# Substitutions in a minibinder against a Chloroflexota response regulator

A methionine on one helix of the target, a response regulator from unclassified Chloroflexota, lies at the centre of the site covered by this 63-residue minibinder. All structures and effects described here are computed predictions that no measurement has verified.

Target sequence: MESKARRNAGASAASQAAQADEDLVDVLLVEDDPSVLEMYRLKLELDGYRVNTALDGEEGLKKASDLKPDIIFLDIRLPKMDGLEVLRKLRAQDKTREIPVIILSNYDEEDLVARGLRLGAHEYLIKARTTPTSLSEGIEDWLKE

Starting binder: RSRSRRDLNREGRRVYDELLAAQTDPDNTVDWYDILRSLSDEEREQILEALREELERRRRRRR

Predicted structure:
Amino acid sequence: MESKARRNAGASAASQAAQADEDLVDVLLVEDDPSVLEMYRLKLELDGYRVNTALDGEEGLKKASDLKPDIIFLDIRLPKMDGLEVLRKLRAQDKTREIPVIILSNYDEEDLVARGLRLGAHEYLIKARTTPTSLSEGIEDWLKE
Amino acid sequence: RSRSRRDLNREGRRVYDELLAAQTDPDNTVDWYDILRSLSDEEREQILEALREELERRRRRRR
């Protein structure tokens, strides 16, 4: 099976930084607003992460299970399957149980965040206070744990 | 012709500058999230494309 990296290496100007796909940190972003996703994705890709996105909880769960990313950023309020249910299912599967999950939340979601932390989320962030730059800079620390 | 900061109207350039700060400054306190969500779909697409091109330019100059 040819690796995805060989096909992607010729795709863009960013391909000069394209190294073996096995060496890249894989990030999954699960967020239903495409523009918010794009703001985070732009920064993460420029910082050298391989980014996959999902616009709803069902897609997010499927991609997490199929790709087994190194870290997941997970919004709570999502179409089809909310983020807490996604998290619960991830923690129930051996292959995804240990993946760091960072909850993305809005203000005034304290009860939902508390439930997410009890279900095994590593931390939470408030989107309005978390720039793409600060999100990207946090990844190394979250992965060390 | 290309989508850049200059092709944006006055409000678009103000938003572009704030969103660019969110991409480049870890200590920035700009309300990028609320600002982005206040825009129409067309405005968001236009501004995000301009941001993408600028960030790619800055990346190439770093080489």

That methionine, M39, initially meets all three binder helices: L19 and Q23 from the first, W32 from the second and L48 from the third. Every substitution below is in the binder.

## Y to Q at position 33

With this substitution in place, predicted binding is weaker than for the starting design. In helix 2, Y33 lies against target V36, K127 and A128 and hydrogen-bonds to N106. Glutamine bonds to the K127 backbone but loses A128 and N106, suggesting that the ring's reach matters. Three hydrogen bonds elsewhere also disappear.

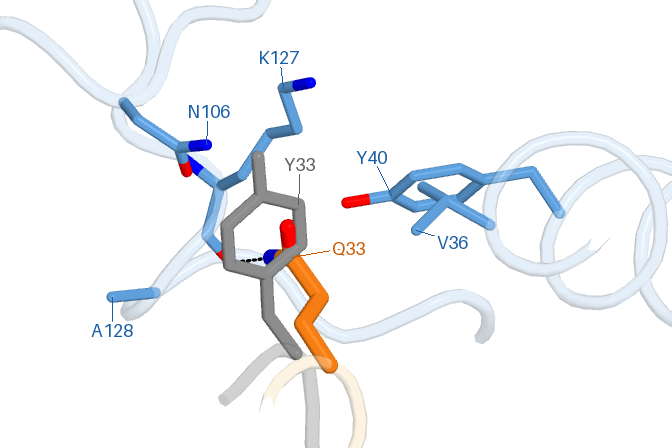
Y to Q at position 33, with the old side chain gray, the new one orange, and target V36, N106, K127 and A128 blue. Dashes in these pictures mark polar contacts in a single prediction; only those that persist from model to model count as bonds in the text.

## W to R at position 32, R to Q at 59, R to A at 63

Predicted affinity decreases sharply following these substitutions, and the variant cannot be reliably placed. Putting a charge where W32 meets target M39, Y40, T131 and P132 is a plausible cause, although the round does not isolate it.

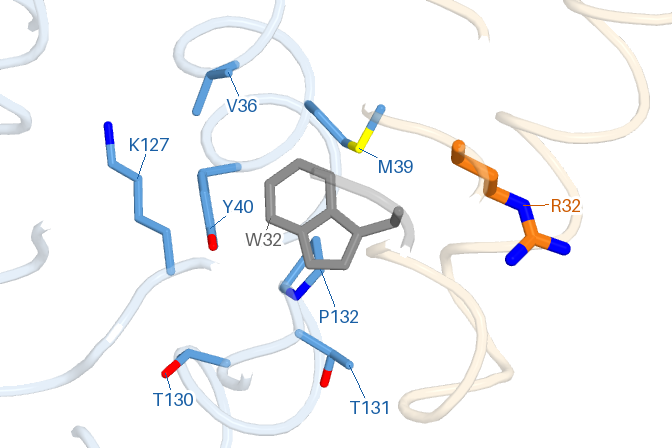
W to R at position 32, beside target M39, Y40, T131 and P132.

## A to I at position 22, N to H at 28, R to H at 44

Modelled binding after these substitutions is far weaker, with no dependable bound structure. Previously, A22 bonds through its backbone to target T133, N28 grazes target T131, and R44 bonds to target S35. Isoleucine may crowd the close backbone approach, but the effects cannot be separated.

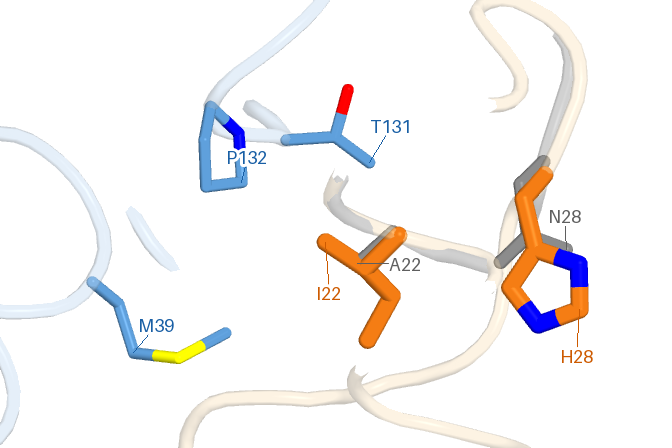
A to I at position 22 and N to H at 28, near target M39, T131 and P132.

## R to N at position 59

The variant's computed grip neither tightens nor loosens appreciably. Asparagine keeps this helix 3 position against target L46, while binder R37 loses its salt bridge to target D33. The starting design remains the running best.

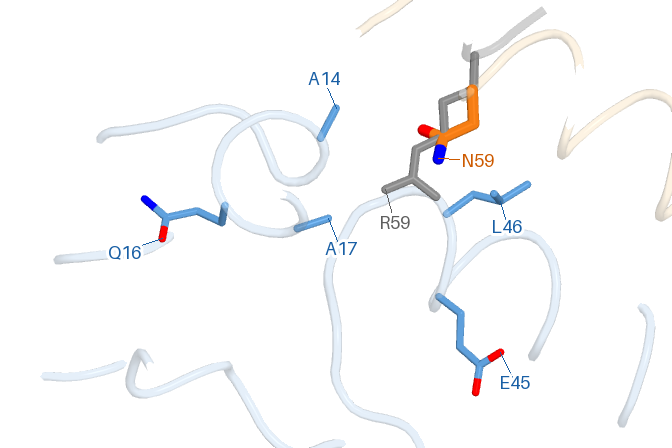
R to N at position 59, near target E45 and L46.

## Q to L at position 23

With leucine here, predicted binding is stronger, and the variant becomes the running best. In helix 1, Q23 touches target M39 and P132 and bonds to the M39 backbone. Leucine gives up that bond but adds packing against target L42 and K43. Better nonpolar coverage probably outweighs the losses, which include contacts with target T133 and D33.

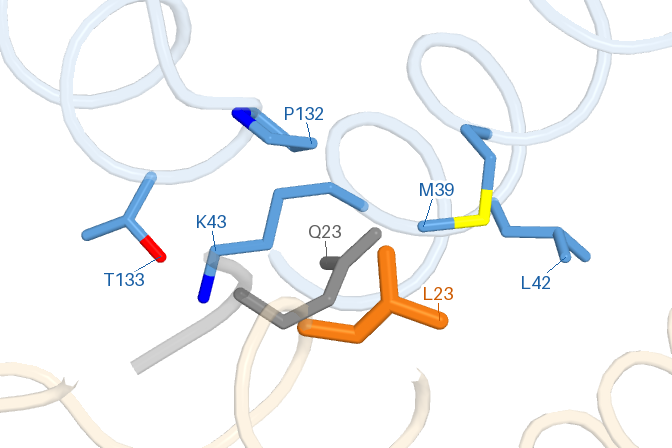
Q to L at position 23, among target M39, L42, K43 and P132.

## R to Q at position 63

Expected affinity is maintained following this substitution. Neither side chain makes lasting contact from the end of the binder, and the change is not kept.

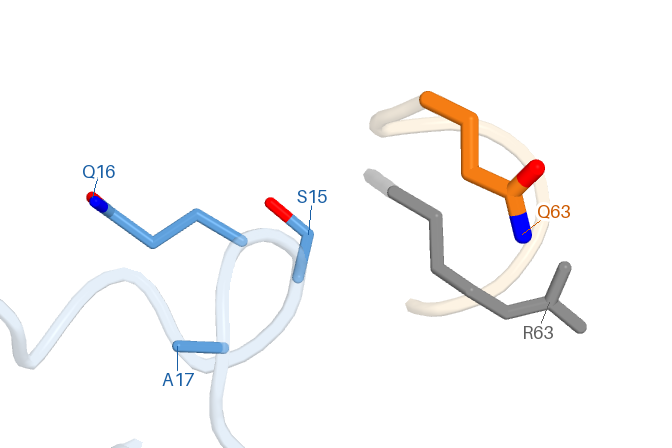
R to Q at position 63, with target S15, Q16 and A17.

## L to F at position 36

Predicted binding after this helix 2 substitution is weaker. Both side chains touch target S35, V36 and M39, while binder R44 trades its bond to target S35 for a salt bridge with D33. These contacts do not clearly explain the decline.

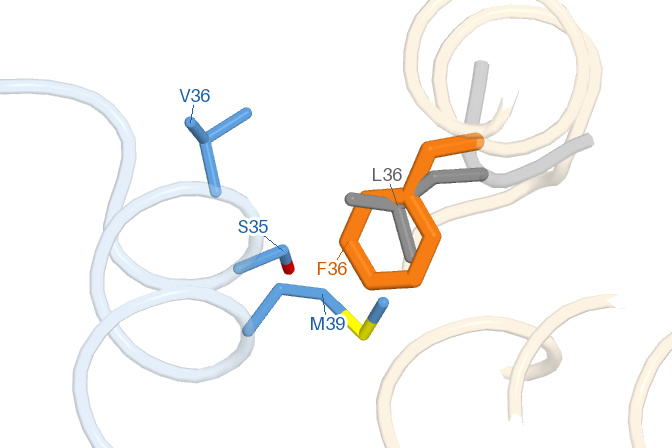
L to F at position 36, against target S35, V36 and M39.

## R to V at position 58

The variant's modelled grip tightens, and V58 is carried forward. Arginine has no stable partner on the target, whereas valine rests against target L46, apparently extending the hydrophobic face of helix 3.

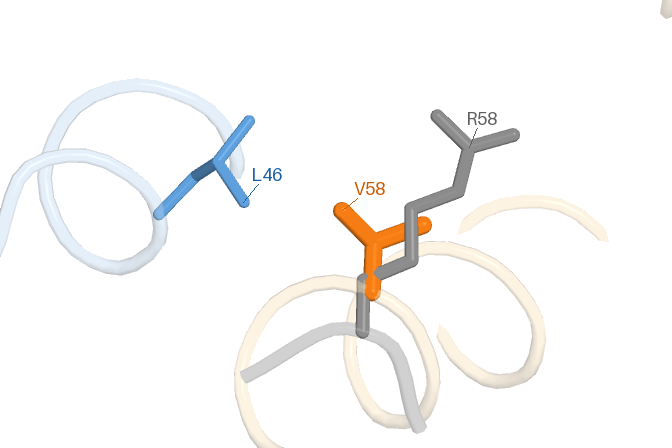
R to V at position 58, beside target L46.

## L to M at position 55

With methionine in place, predicted binding is about the same as for the running best, which keeps leucine. Both nonpolar side chains reach from helix 3 to target L42.

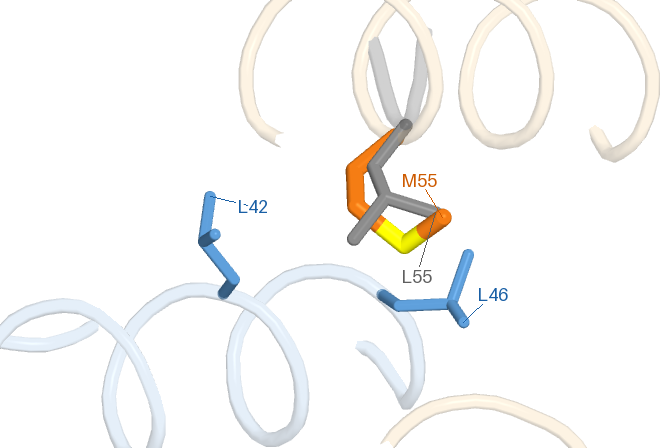
L to M at position 55, with target L42 and L46.

## P to Q at position 26, W to Y at 32, Y to M at 33

Computed affinity decreases greatly in this round. Q26, in a loop, gains a hydrogen bond to target E137. However, Y32 loses tryptophan's packing against target Y40 and T131, though it bonds to Y40, and M33 loses target A128 and N106. Reduced aromatic coverage probably outweighs the new bonds.

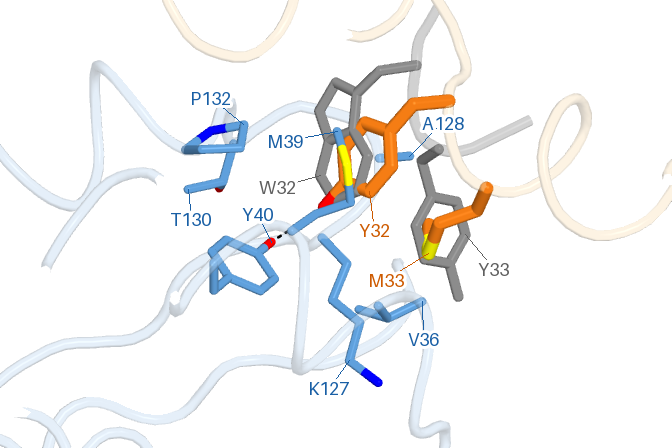
W to Y at position 32 and Y to M at 33, facing target V36, M39, Y40 and K127.

## L to W at position 48, L to V at 51, R to Q at 52

Predicted binding after these helix 3 substitutions is far weaker, and the binder's placement is uncertain. In the running best, L48 sits against target S35, E38 and M39, L51 is peripheral, and R52 pairs with target E38. Added bulk and lost charge could both contribute.

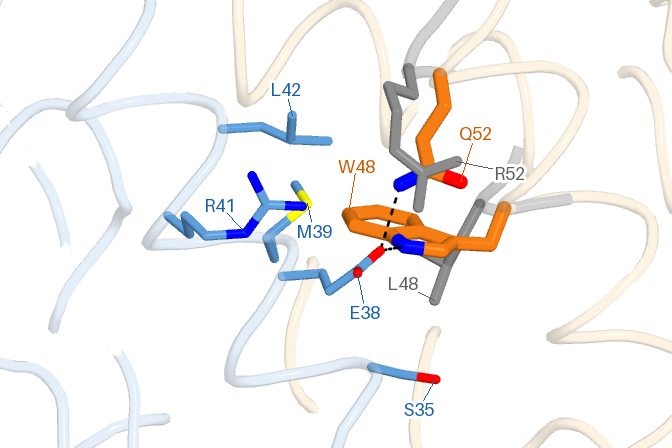
L to W at position 48 and R to Q at 52, near target S35, E38, M39 and L42.

## R to P at position 10, L to Q at 36, D to Q at 41

The variant's predicted grip loosens. L36 covers target S35, V36 and M39, while polar glutamine only brushes the first two. That loss may matter, as may proline disturbing helix 1, although positions 10 and 41 make no lasting target contact.

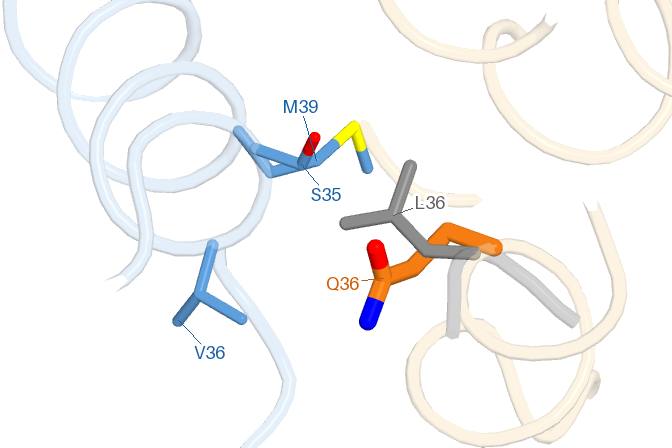
L to Q at position 36, beside target S35, V36 and M39.

## L to W at position 48

With this substitution alone, modelled binding is far weaker than for the running best. Tryptophan keeps leucine's partners and adds target L42, but binder R52 loses L42 and binder W32 loses target T131. The large ring probably disturbs the surrounding fit, which could also account for the earlier round containing it.

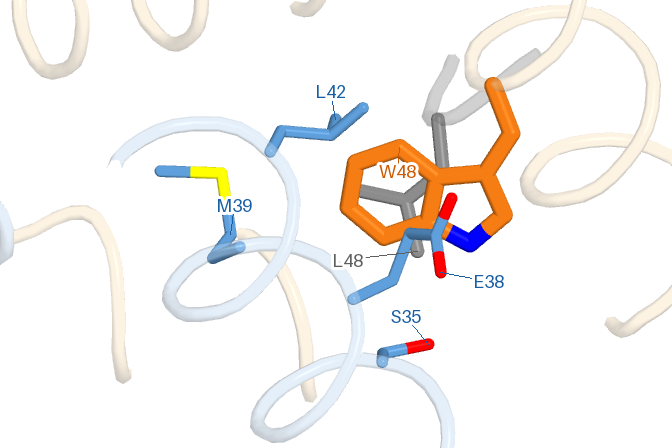
L to W at position 48, against target S35, E38, M39 and L42.

## L to F at position 23, L to K at 36, R to K at 52

Expected affinity decreases steeply following these substitutions, and no trustworthy complex emerges. Both leucines previously touch target M39, so extra bulk or charge may fit poorly there. Lysine may also alter the pairing of position 52 with target E38.

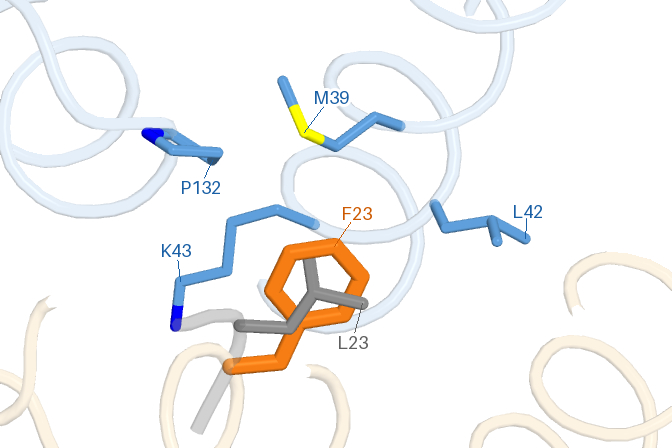
L to F at position 23, among target M39, L42, K43 and P132.

## N to A at position 28, V to P at 30, L to M at 55

Predicted binding after these substitutions is stronger, and all three are carried forward. A28 and P30 now skim target T131, and M55 reaches target L46 as well as L42. Binder A22 and L23 gain backbone bonds to target T133, and Y33 bonds to target K127, although L36 loses target M39 and R44 its bond to target S35. Because M55 alone is neutral, the loop changes probably contribute, perhaps by setting the loop's shape.

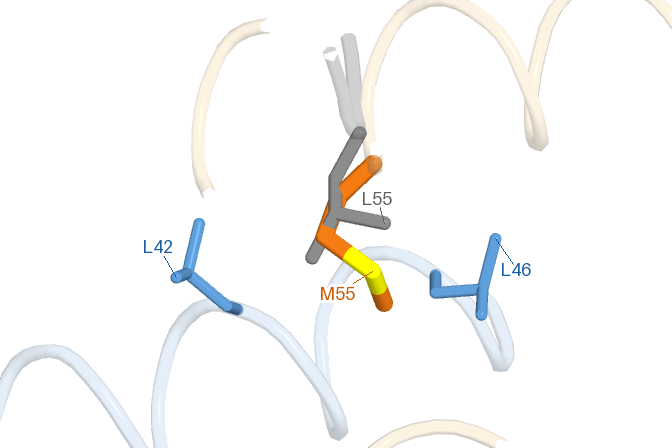
L to M at position 55, beside target L42 and L46.

## Y to N at position 33

The variant's computed grip loosens. Asparagine only grazes target V36 and K127, losing tyrosine's packing and its bonds to target N106 and K127. Like glutamine, it seems too small to replace the ring.

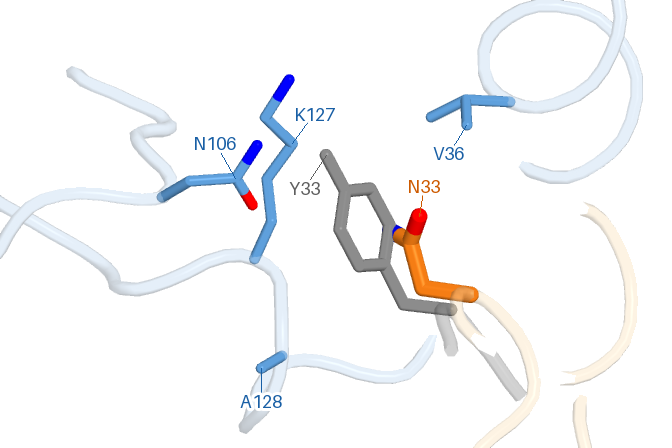
Y to N at position 33, with target V36, N106, K127 and A128.

## L to P at position 23, R to I at 44, R to F at 52

With these substitutions in place, predicted binding is far weaker than for the running best, and the bound arrangement is unresolved. Proline may distort helix 1 where it bonds to target K43 and T133, and phenylalanine cannot form the salt bridge to target E38. Isoleucine replaces a neighbour of target S35. No single cause is established.

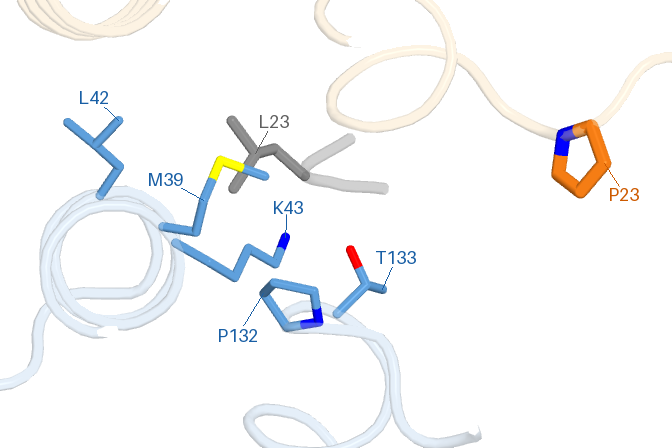
L to P at position 23, overlaid on the earlier design's pose, with target M39, K43 and T133.

## N to T at position 9, T to P at 29, D to Q at 41

Predicted affinity is maintained, and the running best stands. Positions 9 and 41 stay off the interface, and position 29 still only brushes target T131. New contacts from binder P30 to target R129 and binder R44 to target D33 bring no evident benefit.

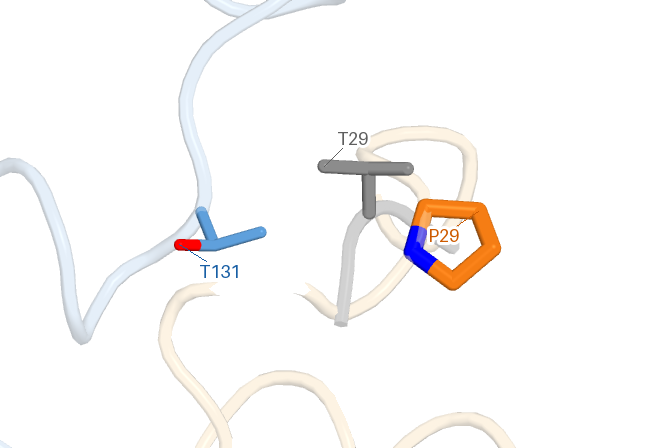
T to P at position 29, near target T131.

## The resulting design

The overall best carries Q to L at position 23, N to A at 28, V to P at 30, L to M at 55 and R to V at 58. It is predicted to bind far better than the start, with a confidently modelled interface.

Final binder: RSRSRRDLNREGRRVYDELLAALTDPDATPDWYDILRSLSDEEREQILEALREEMERVRRRRR

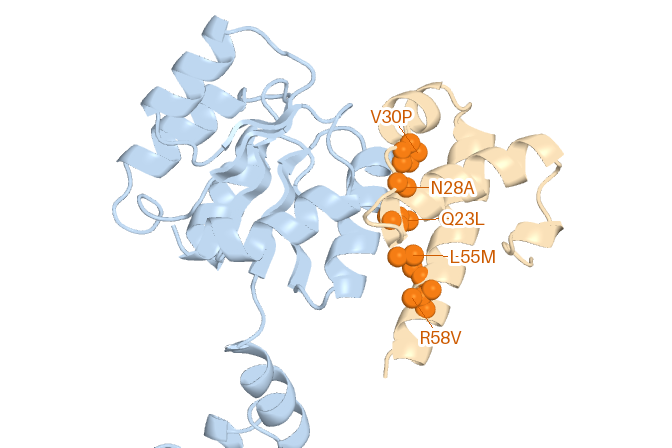
The final complex, with the target pale blue, the binder pale orange and the substituted side chains as orange spheres.

## What the predictions favor

The predictions favor a fitted nonpolar surface over target M39, L42 and L46, with binder leucines at 19, 23 and 48, valine at 58, and methionine or leucine at 55. Leucine also suits position 36, beside target V36. The large aromatics W32 and Y33 combine packing with hydrogen bonds to the target's loops.

Around this core, the favored design holds the backbone at 22 and 23 against target T133, has A28 and P30 together with M55, and pairs R37, R52 and R62 with target D33, E38 and D47, respectively. The predictions argue against smaller polar residues at 33 and bulky aromatics at 36 or 48. Less certainly, since the evidence comes from combined substitutions, they also discourage replacing W32 or R52, placing polar or charged residues at 36, and introducing proline at 23.